The target is the copper homeostasis protein cutC homolog from Phaeosphaeria nodorum.

Target sequence: MPLEIACFTPSSAISAAQAGADRIELCANYAGGGVTPDIHSLLAIRKEVGRDVLINVMIRPRAGDFVYSTKEMEAMRHDIALFTPLASGFVFGILDANGRVDVARNSELVDIAAPLPWTGEEVDPEEVKRIKDALAKGVNHCDGDQEMAD

Starting minibinder sequence: GLKIEAREYINLRTGRLQDVLHIILDDDSPETIEELRPAVAAYKALRAAGIPLRRRATGPPFLVRVFNDER

Structure prediction before any mutation:
């Protein structure tokens, strides 16, 4: 089971990487539940840690709900492109007006974030069904969960 | 301080589930960083010994994770 550490400052992210985290989730605004960090935060971290440290960047234009406007979607697309040279991956979530996962909008951002050549691996139809069923159930806070893991 | 939770993520590119131990740093105080190092070391030692570390699954995630190929 990978160990991921959510960090809201460059200094805590550097410390978490040095402590031996498998992945870093880089955010800003802990009080708001995590939003897109400043690109300079990721630049500062990369100066201190090597490219072998996995850093996933939060892509969330604001606190609050996950029902985004067209302008907010444009900001998310822009930010993915901006962070791609330095990030190992991304974290995001988009809901429709009914509070269900917006499959089309999420798929668009997935394609932008990871436009990998097809390598002979196909998406299993049974896994697609399981994803649809899991996504229909609910909403989590990104990094806002106050419960202990035991 | 540290907040610890088990999370279940869906990789939308592959459609596979991944269980993740997630630690949340709510600040960067010296006390929080000093707590972090032994916590990470203890977890990695248990994982290297093959001890199952599944704590508790949270509800279905709405957050999508996409990983760039690091290679």
């Amino acid at each position: 089971m990978p160990l991921e550490i959510a960090c809201f400052t460059p200094s805590s992210a550097i410390s978490a990487a040095q402590a031996g985290a498998d992945r870093i989730e880089l955010c800003a605004n802990y009080a708001g539940g995590g939003v897109t960090p400043d690109i300079h935060s990721l630049l500062a971290i990369r100066k201190e840690v090597g490219r072998d440290v996995l850093i996933n960047v939060m892509i969330r234009p604001r606190a609050g709900d996950f029902v985004y406007s067209t302008k907010e979607m444009e900001a998310m697309r822009h930010d993915i492109a901006l962070f791609t040279p330095l990030a190992s991956g991304f974290v995001f979530g988009i809901l429709d007006a009914n509070g269900r996962v917006d499959v089309a909008r999420n798929s668009e951002l997935v394609d932008i974030a990871a436009p990998l050549p097809w390598t002979g691996e196909e998406v299993d139809p049974e896994e697609v069904k399981r994803i649809k069923d899991a996504l229909a159930k609910g909403v989590n806070h990104c990094d806002g969960d106050q419960e202990m893991a035991d | 301080g540290l907040k610890i939770e088990a999370r279940e993520y869906i990789n939308l590119r592959t459609g596979r589930l991944q269980d993740v131990l997630h630690i949340i740093l709510d600040d960067d105080s010296p006390e929080t960083i000093e707590e972090l190092r032994p916590a990470v070391a203890a977890y990695k030692a248990l994982r290297a010994a093959g001890i199952p570390l599944r704590r508790r699954a949270t509800g279905p995630p709405f957050l999508v994770r996409v990983f760039n190929d690091e290679r």

Every structure and effect described here is a computed prediction, and no binding was measured.

The first trial is His22Ser, on the binder strand that pairs with the target's first strand. The histidine hydrogen-bonds to target Glu4 and Glu25 and rests against Glu4. Would swapping the starting design for this variant improve our hit?

Prediction: No, it's a lateral change, and the starting design remains the incumbent, the best so far. Serine bonds only to Glu4, and the pose shifts. A small polar side chain seems sufficient here.

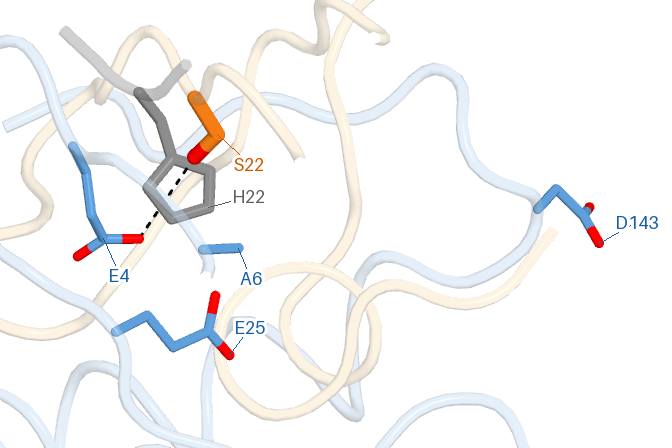
His22Ser near target Glu4 and Glu25, with the old side chain gray, the new one orange and target residues blue. Dashes in these pictures mark polar contacts in a single prediction; the text follows the consensus of the predictions, so the two can differ.

Arg7His replaces an arginine in the binder's first strand that has no steady target contact. Would one anticipate weaker binding than the incumbent's?

Prediction: No, comparable binding is anticipated, and the incumbent stays. Histidine finds no lasting partner either, which probably explains the indifference.

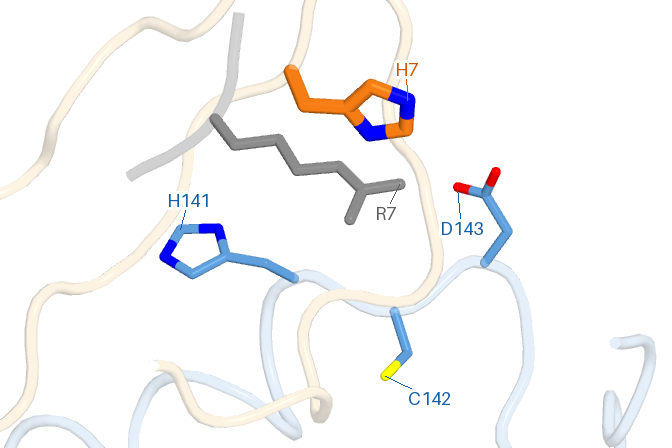
Arg7His, with target His141, Cys142 and Asp143.

Lys3Gln alters a binder loop residue that hydrogen-bonds to target Tyr30. Does the binder now bind more or less avidly?

Prediction: Apparently neither; modelled binding looks unchanged, and the mutation is set aside. Glutamine keeps the bond to Tyr30, suggesting that this contact does not need a positive charge.

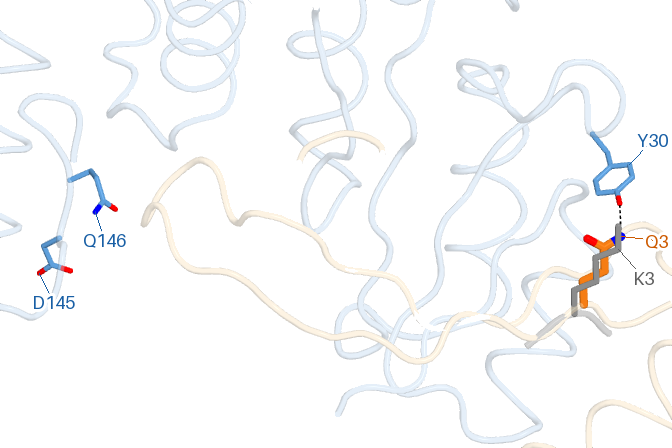
Lys3Gln, with target Tyr30, Asp145 and Gln146.

Tyr43Glu falls in the binder's helix, where tyrosine lies against target Met1 and Leu3 and hydrogen-bonds to the Met1 backbone. Would this variant improve on the incumbent?

Prediction: No, it's a lateral change and is not kept. The variant cannot be placed on the target with confidence, so the tie is weak evidence that a charge is tolerated beside these nonpolar residues.

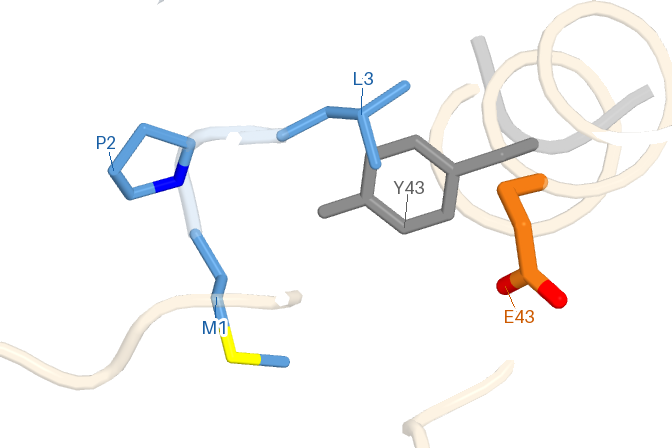
Tyr43Glu, with target Met1, Pro2 and Leu3.

Arg37Lys and Arg47Lys come together in the same helix. Arg37 grazes target Ala19, while Arg47 forms a salt bridge with target Asp22 and a hydrogen bond to the Met1 backbone. Should we expect weaker binding?

Prediction: No, comparable binding is expected, and the incumbent stands. Lysine preserves both positive charges, which may help, but the pose is too uncertain to show whether the salt bridge survives.

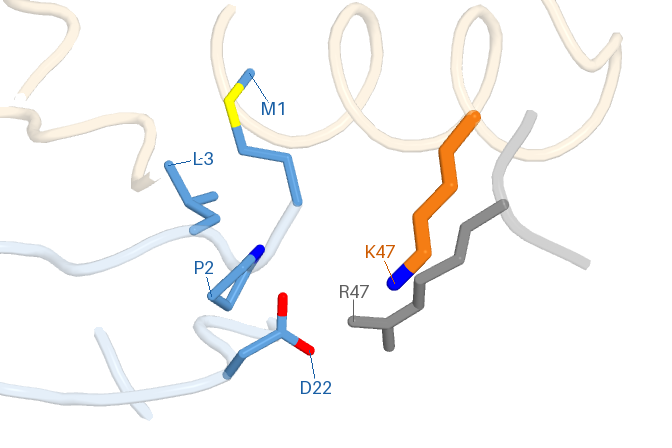
Arg47Lys, with target Met1, Leu3 and Asp22.

The next trial pairs Tyr43Phe with Arg71Gln. The first removes the hydroxyl from the ring lying on target Met1 and Leu3; the second replaces the binder's terminal arginine, which has no steady contact. Is binding more or less avid?

Prediction: More avid, the model suggests, and both mutations enter the incumbent. Phe43 gives up the hydrogen bond but stays on Leu3, while Gln71 settles against target Leu54. The ring may suffice at 43, and the tail may gain a foothold, though neither mutation can be credited alone.

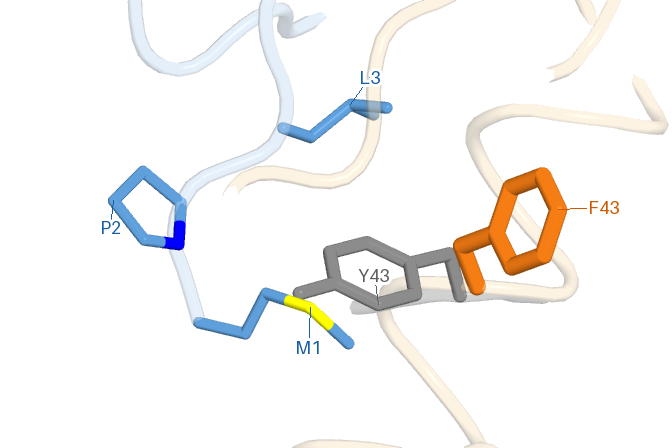
Tyr43Phe, with target Met1, Pro2 and Leu3.

Asp19His and Asp69Val remove two negative charges from the binder. Asp19, in the pairing strand, only brushes target Met1 and Pro2, and Asp69, in the tail, has no regular partner. Would adopting them improve our hit?

Prediction: No, it's a lateral move, and neither is kept. His19 rests on Met1, and Val69 lies against target Ser88 with a backbone hydrogen bond. Binder Phe62, however, leaves target Phe66 and Leu95, so gains and losses may cancel.

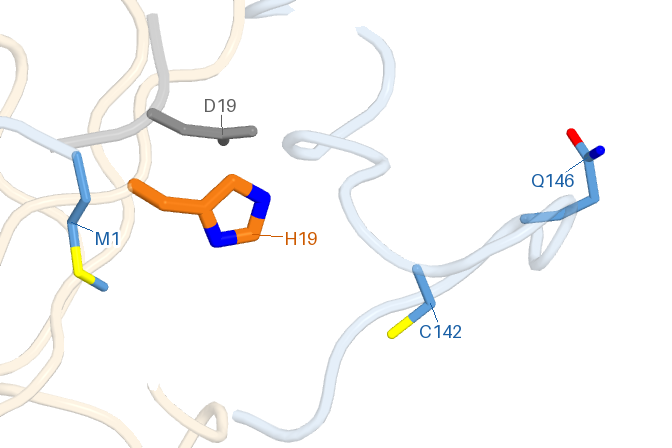
Asp19His, with target Met1, Cys142 and Gln146.

Asp28Asn turns an acid into an amide in the loop before the binder's helix. The aspartate sits against target Thr9 and Ser12 and hydrogen-bonds to Thr9 and Ser11. Would one anticipate weaker binding?

Prediction: Yes, weaker binding is anticipated, so Asp28 stays. No reliable pose emerges. These target residues lie at the start of a helix, where hydroxyls and the positive end of the helix dipole plausibly suit a carboxylate better than a neutral amide.

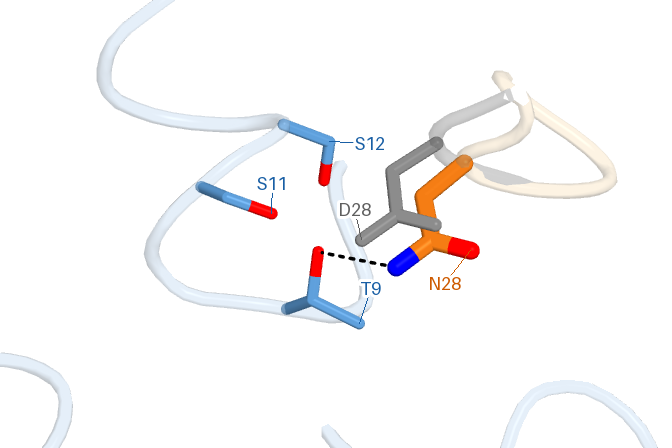
Asp28Asn, with target Thr9, Ser11 and Ser12.

Asp26Pro and Leu53Ile change two binder loops. Asp26 rests against target Tyr30, and Leu53 against target Met1. Does the binder hold on more or less avidly?

Prediction: More avidly, by the model's account, and both are carried forward. Pro26 still meets Tyr30, while Ile53 makes only glancing contact with Met1. The pose shifts, bringing binder Val20, Ile24 and Leu25 against target Pro2, Phe8 and Ser12, respectively. Proline may stiffen the strand's exit and suit the aromatic neighbor, but its share of the gain is unknown.

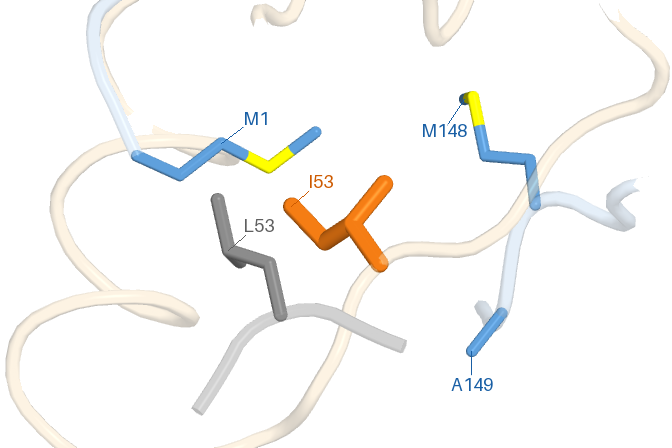
Leu53Ile, with target Met1, Met148 and Ala149.

Ala6Ser, in the binder's first strand, comes with Arg37Thr, in its helix. Neither original residue touches the target steadily in the incumbent. Would this swap improve our hit?

Prediction: No, it's a large setback, and both are dropped. Ser6 makes no steady contact, Thr37 just grazes target Ala19, and binder Ile24 loses target Phe8. These modest changes do not explain so large a fall. The binder's own fold may suffer, since threonine is a poor helix former.

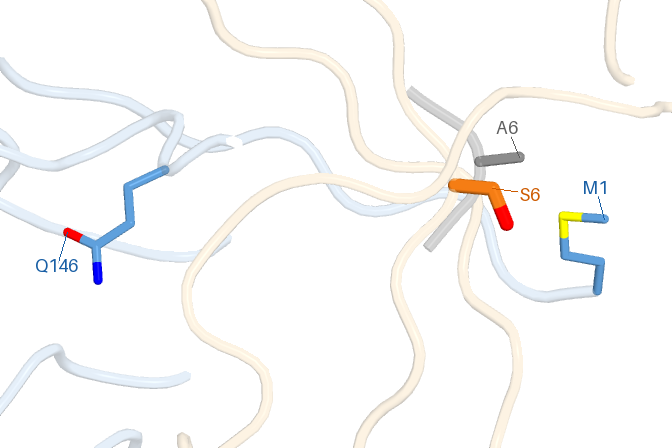
Ala6Ser, with target Met1 and Gln146.

Leu46Val and Arg47Phe are neighbors in the binder's helix. Leu46 has no stable target contact, whereas Arg47 engages target Asp22 and the Met1 backbone. Should we anticipate a poorer binder?

Prediction: Yes, much weaker binding is anticipated, and the pair is discarded. The binding pose becomes uncertain. Unlike the lysine tried earlier, phenylalanine offers neither a positive charge nor a side-chain hydrogen bond donor. That is a likely cost, though valine could also unsettle the helix.

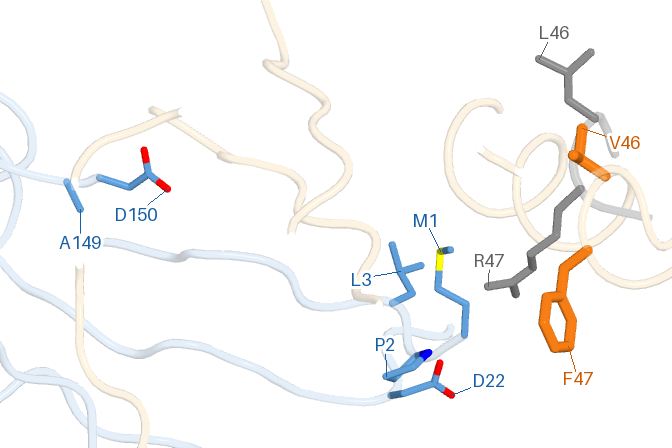
Leu46Val and Arg47Phe, with target Met1, Leu3 and Asp22.

Val40Tyr enlarges a binder helix residue nestled against target Leu3 and Gly20. With it comes Phe62Gln, replacing a loop ring that touches target Phe66, Gly93, Leu95 and Val139. Is binding more or less avid?

Prediction: Less avid, it seems from the model, so the incumbent holds. Tyr40 additionally reaches target Ile5 and Ala21 and hydrogen-bonds to Asp22, but Gln62 has no steady contact, and binder Leu36 loses target Ala19. Losing the ring's nonpolar packing may outweigh the gains, or tyrosine may crowd the helix.

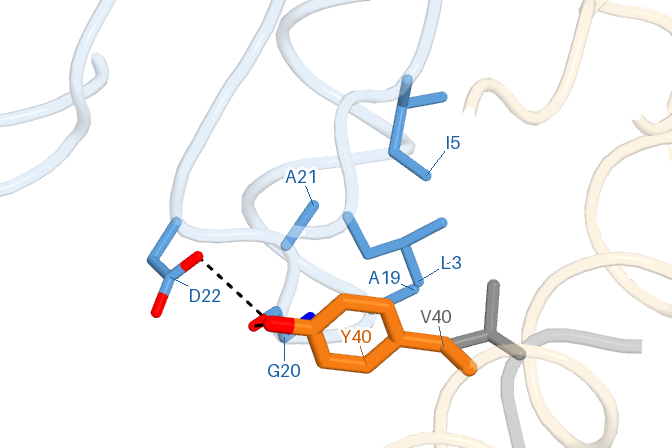
Val40Tyr, with target Leu3, Ile5, Gly20 and Asp22.

Ile24Leu and Asp27Glu each keep their side chain's chemical class. Ile24, on the binder's pairing strand, lies against target Phe8, and Asp27, in the following loop, skims target Ser12. Would this variant make a better hit?

Prediction: No, it's a major setback, and neither is retained. Leu24 still meets Phe8, Glu27 has no steady partner, and binder Leu63 loses target Val91. The contacts hardly account for the drop; perhaps isoleucine better supports the strand, or the shorter acid better shapes the loop.

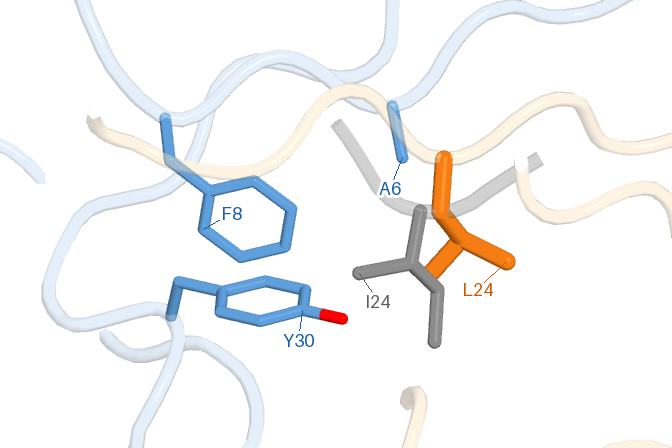
Ile24Leu, with target Ala6, Phe8 and Tyr30.

Asn68His and Gln71Glu alter the binder's tail. Asn68 hydrogen-bonds to the backbone of target Ala87 and pairs backbone to backbone with Ser88. Gln71 rests on target Leu54 and hydrogen-bonds to Asn56. Would one expect weaker binding?

Prediction: Yes, far weaker binding is expected, and the incumbent stays. His68 keeps Ser88 but loses the Ala87 bond, while Glu71 loses Asn56 and scarcely reaches Leu54. Neutral amides, which both donate and accept hydrogen bonds, may fit this edge better, although the two effects cannot be separated.

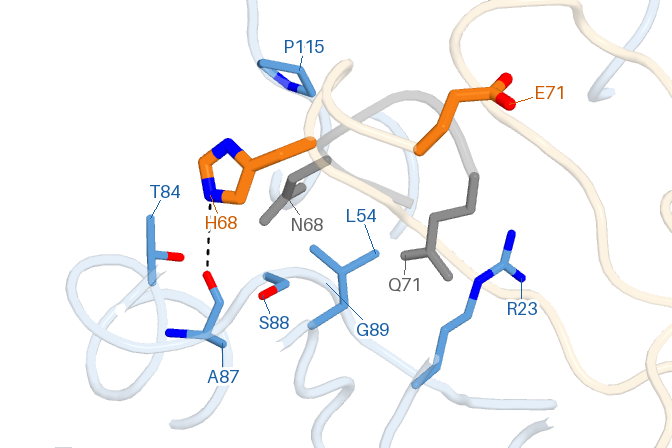
Asn68His and Gln71Glu, with target Leu54, Ala87 and Ser88.

Leu36Glu changes a binder helix residue seated against target Ile5 and Ala19. Does the binder bind more or less avidly?

Prediction: Far less avidly, the model indicates, so leucine stays. No trustworthy pose is found. Burying a carboxylate against these nonpolar side chains would probably strip it of water without offering a partner in return.

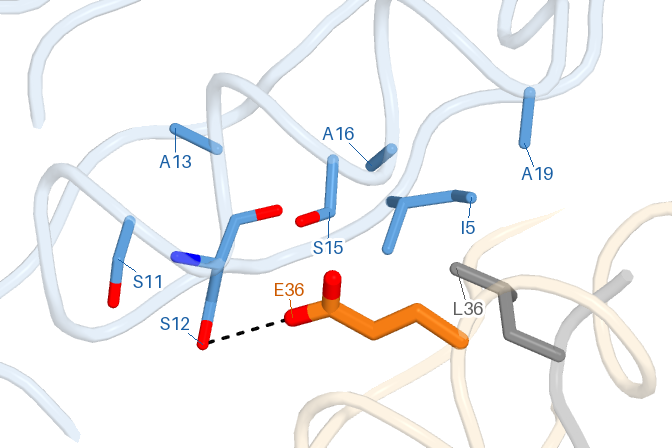
Leu36Glu, with target Ile5, Ala16 and Ala19.

Ile23Glu is combined with Lys44His. Binder Ile23 leans on target Leu3 while its backbone pairs with Glu4 and Ala6. Lys44, in the binder's helix, touches target Gly20 and hydrogen-bonds to its backbone. Would the swap improve our hit?

Prediction: No, it's a severe setback, and both are dropped. The variant has no dependable pose. A charge facing Leu3 in the middle of the strand pairing is a likely culprit, but histidine may also fall short of Gly20.

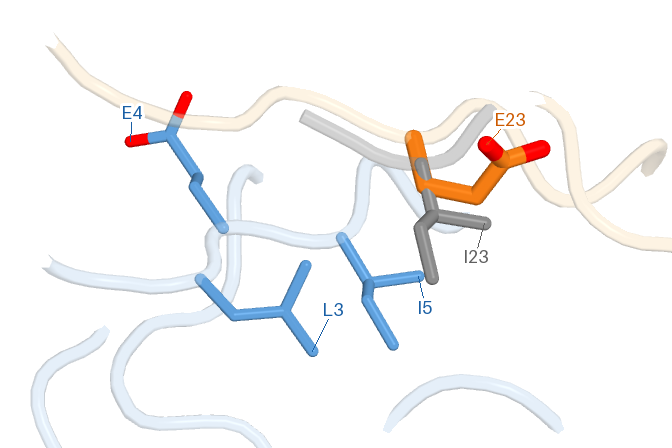
Ile23Glu, with target Leu3, Glu4 and Ile5.

Leu36Phe puts an aromatic ring where the binder's leucine meets target Ile5 and Ala19. Would one anticipate weaker binding than the incumbent's?

Prediction: Yes, weaker binding is anticipated, though the loss is smaller than with glutamate, and leucine is kept. Phe36 retains both contacts and adds target Ala16, but binder Val40 comes away from target Gly20. The site seems to want a nonpolar residue of limited size, as the ring may wedge the helix outward.

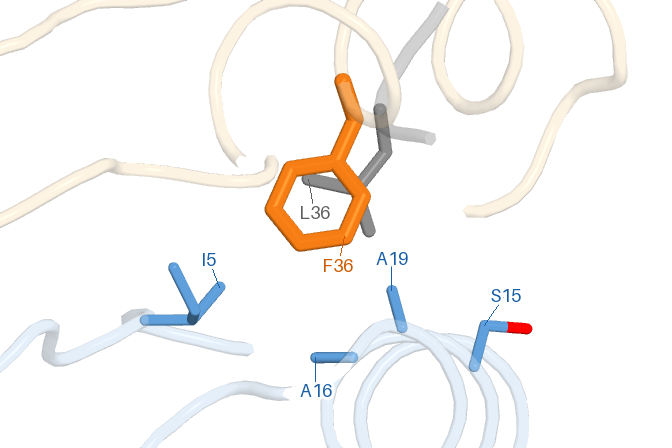
Leu36Phe, with target Ile5, Ala16 and Ala19.

Val64Phe lies in the binder's third strand. Valine touches target Phe92 and Leu135, and its backbone pairs with Phe92. After this mutation, is binding more or less avid?

Prediction: More avid, according to the model, and the variant becomes the incumbent. The backbone pairing holds, while the ring trades valine's side-chain contacts for target Val101 and Asn106. Binder Leu63 also gains target Phe66, although a few contacts elsewhere lapse. The ring probably fills space that valine cannot reach.

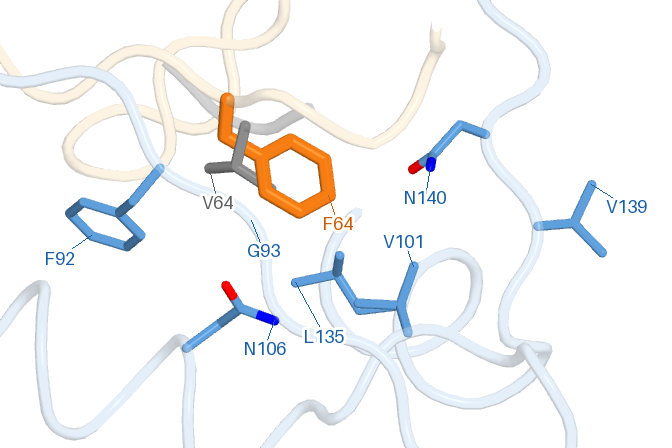
Val64Phe, with target Phe92, Val101, Asn106 and Leu135.

The best design overall carries Asp26Pro, Tyr43Phe, Leu53Ile, Val64Phe and Arg71Gln. It is predicted to bind far better than the starting design, with a confidently modelled interface.

Final sequence: GLKIEAREYINLRTGRLQDVLHIILPDDSPETIEELRPAVAAFKALRAAGIPIRRRATGPPFLFRVFNDEQ

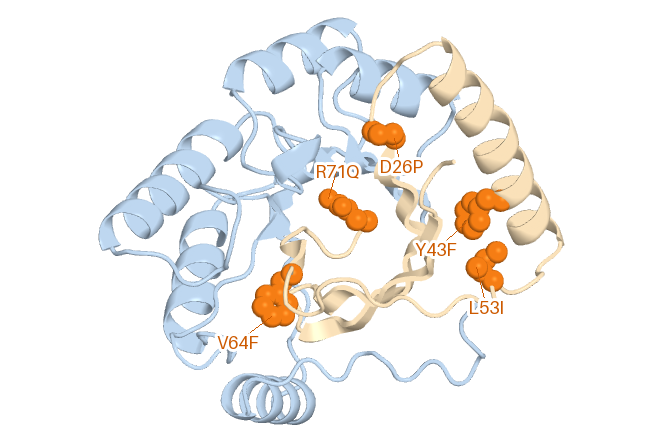
The final complex, with the target pale blue, the binder pale orange and side chains that differ from the start as orange spheres.

For this target, the predictions favor a binder that pairs with two stretches of backbone: binder Leu21, Ile23 and Leu25 along target Pro2 to Ala6, and binder Phe64 and Val66 along target Phe92 and Phe90. Around the first, nonpolar residues at binder positions 23, 36, 40 and 43 cover target Leu3, Ile5 and Ala19, with leucine preferred at 36. Around the second, phenylalanine is favored at 64, and the ring at 62 is probably worth keeping.

At the edges, the predictions favor aspartate at binder position 28, facing target Ser11. With less certainty, because these were changed in pairs, they favor a positive residue at 47 for target Asp22, proline at 26 against target Tyr30, and neutral amides at 68 and 71. Binder positions 3, 7 and 22 tolerate the substitutions tried.

The things to avoid are charge or extra bulk at 36, loss of the acid at 28 and, probably, charge at 23. Added contacts do not guarantee better predicted binding, and conservative or peripheral mutations can still be costly.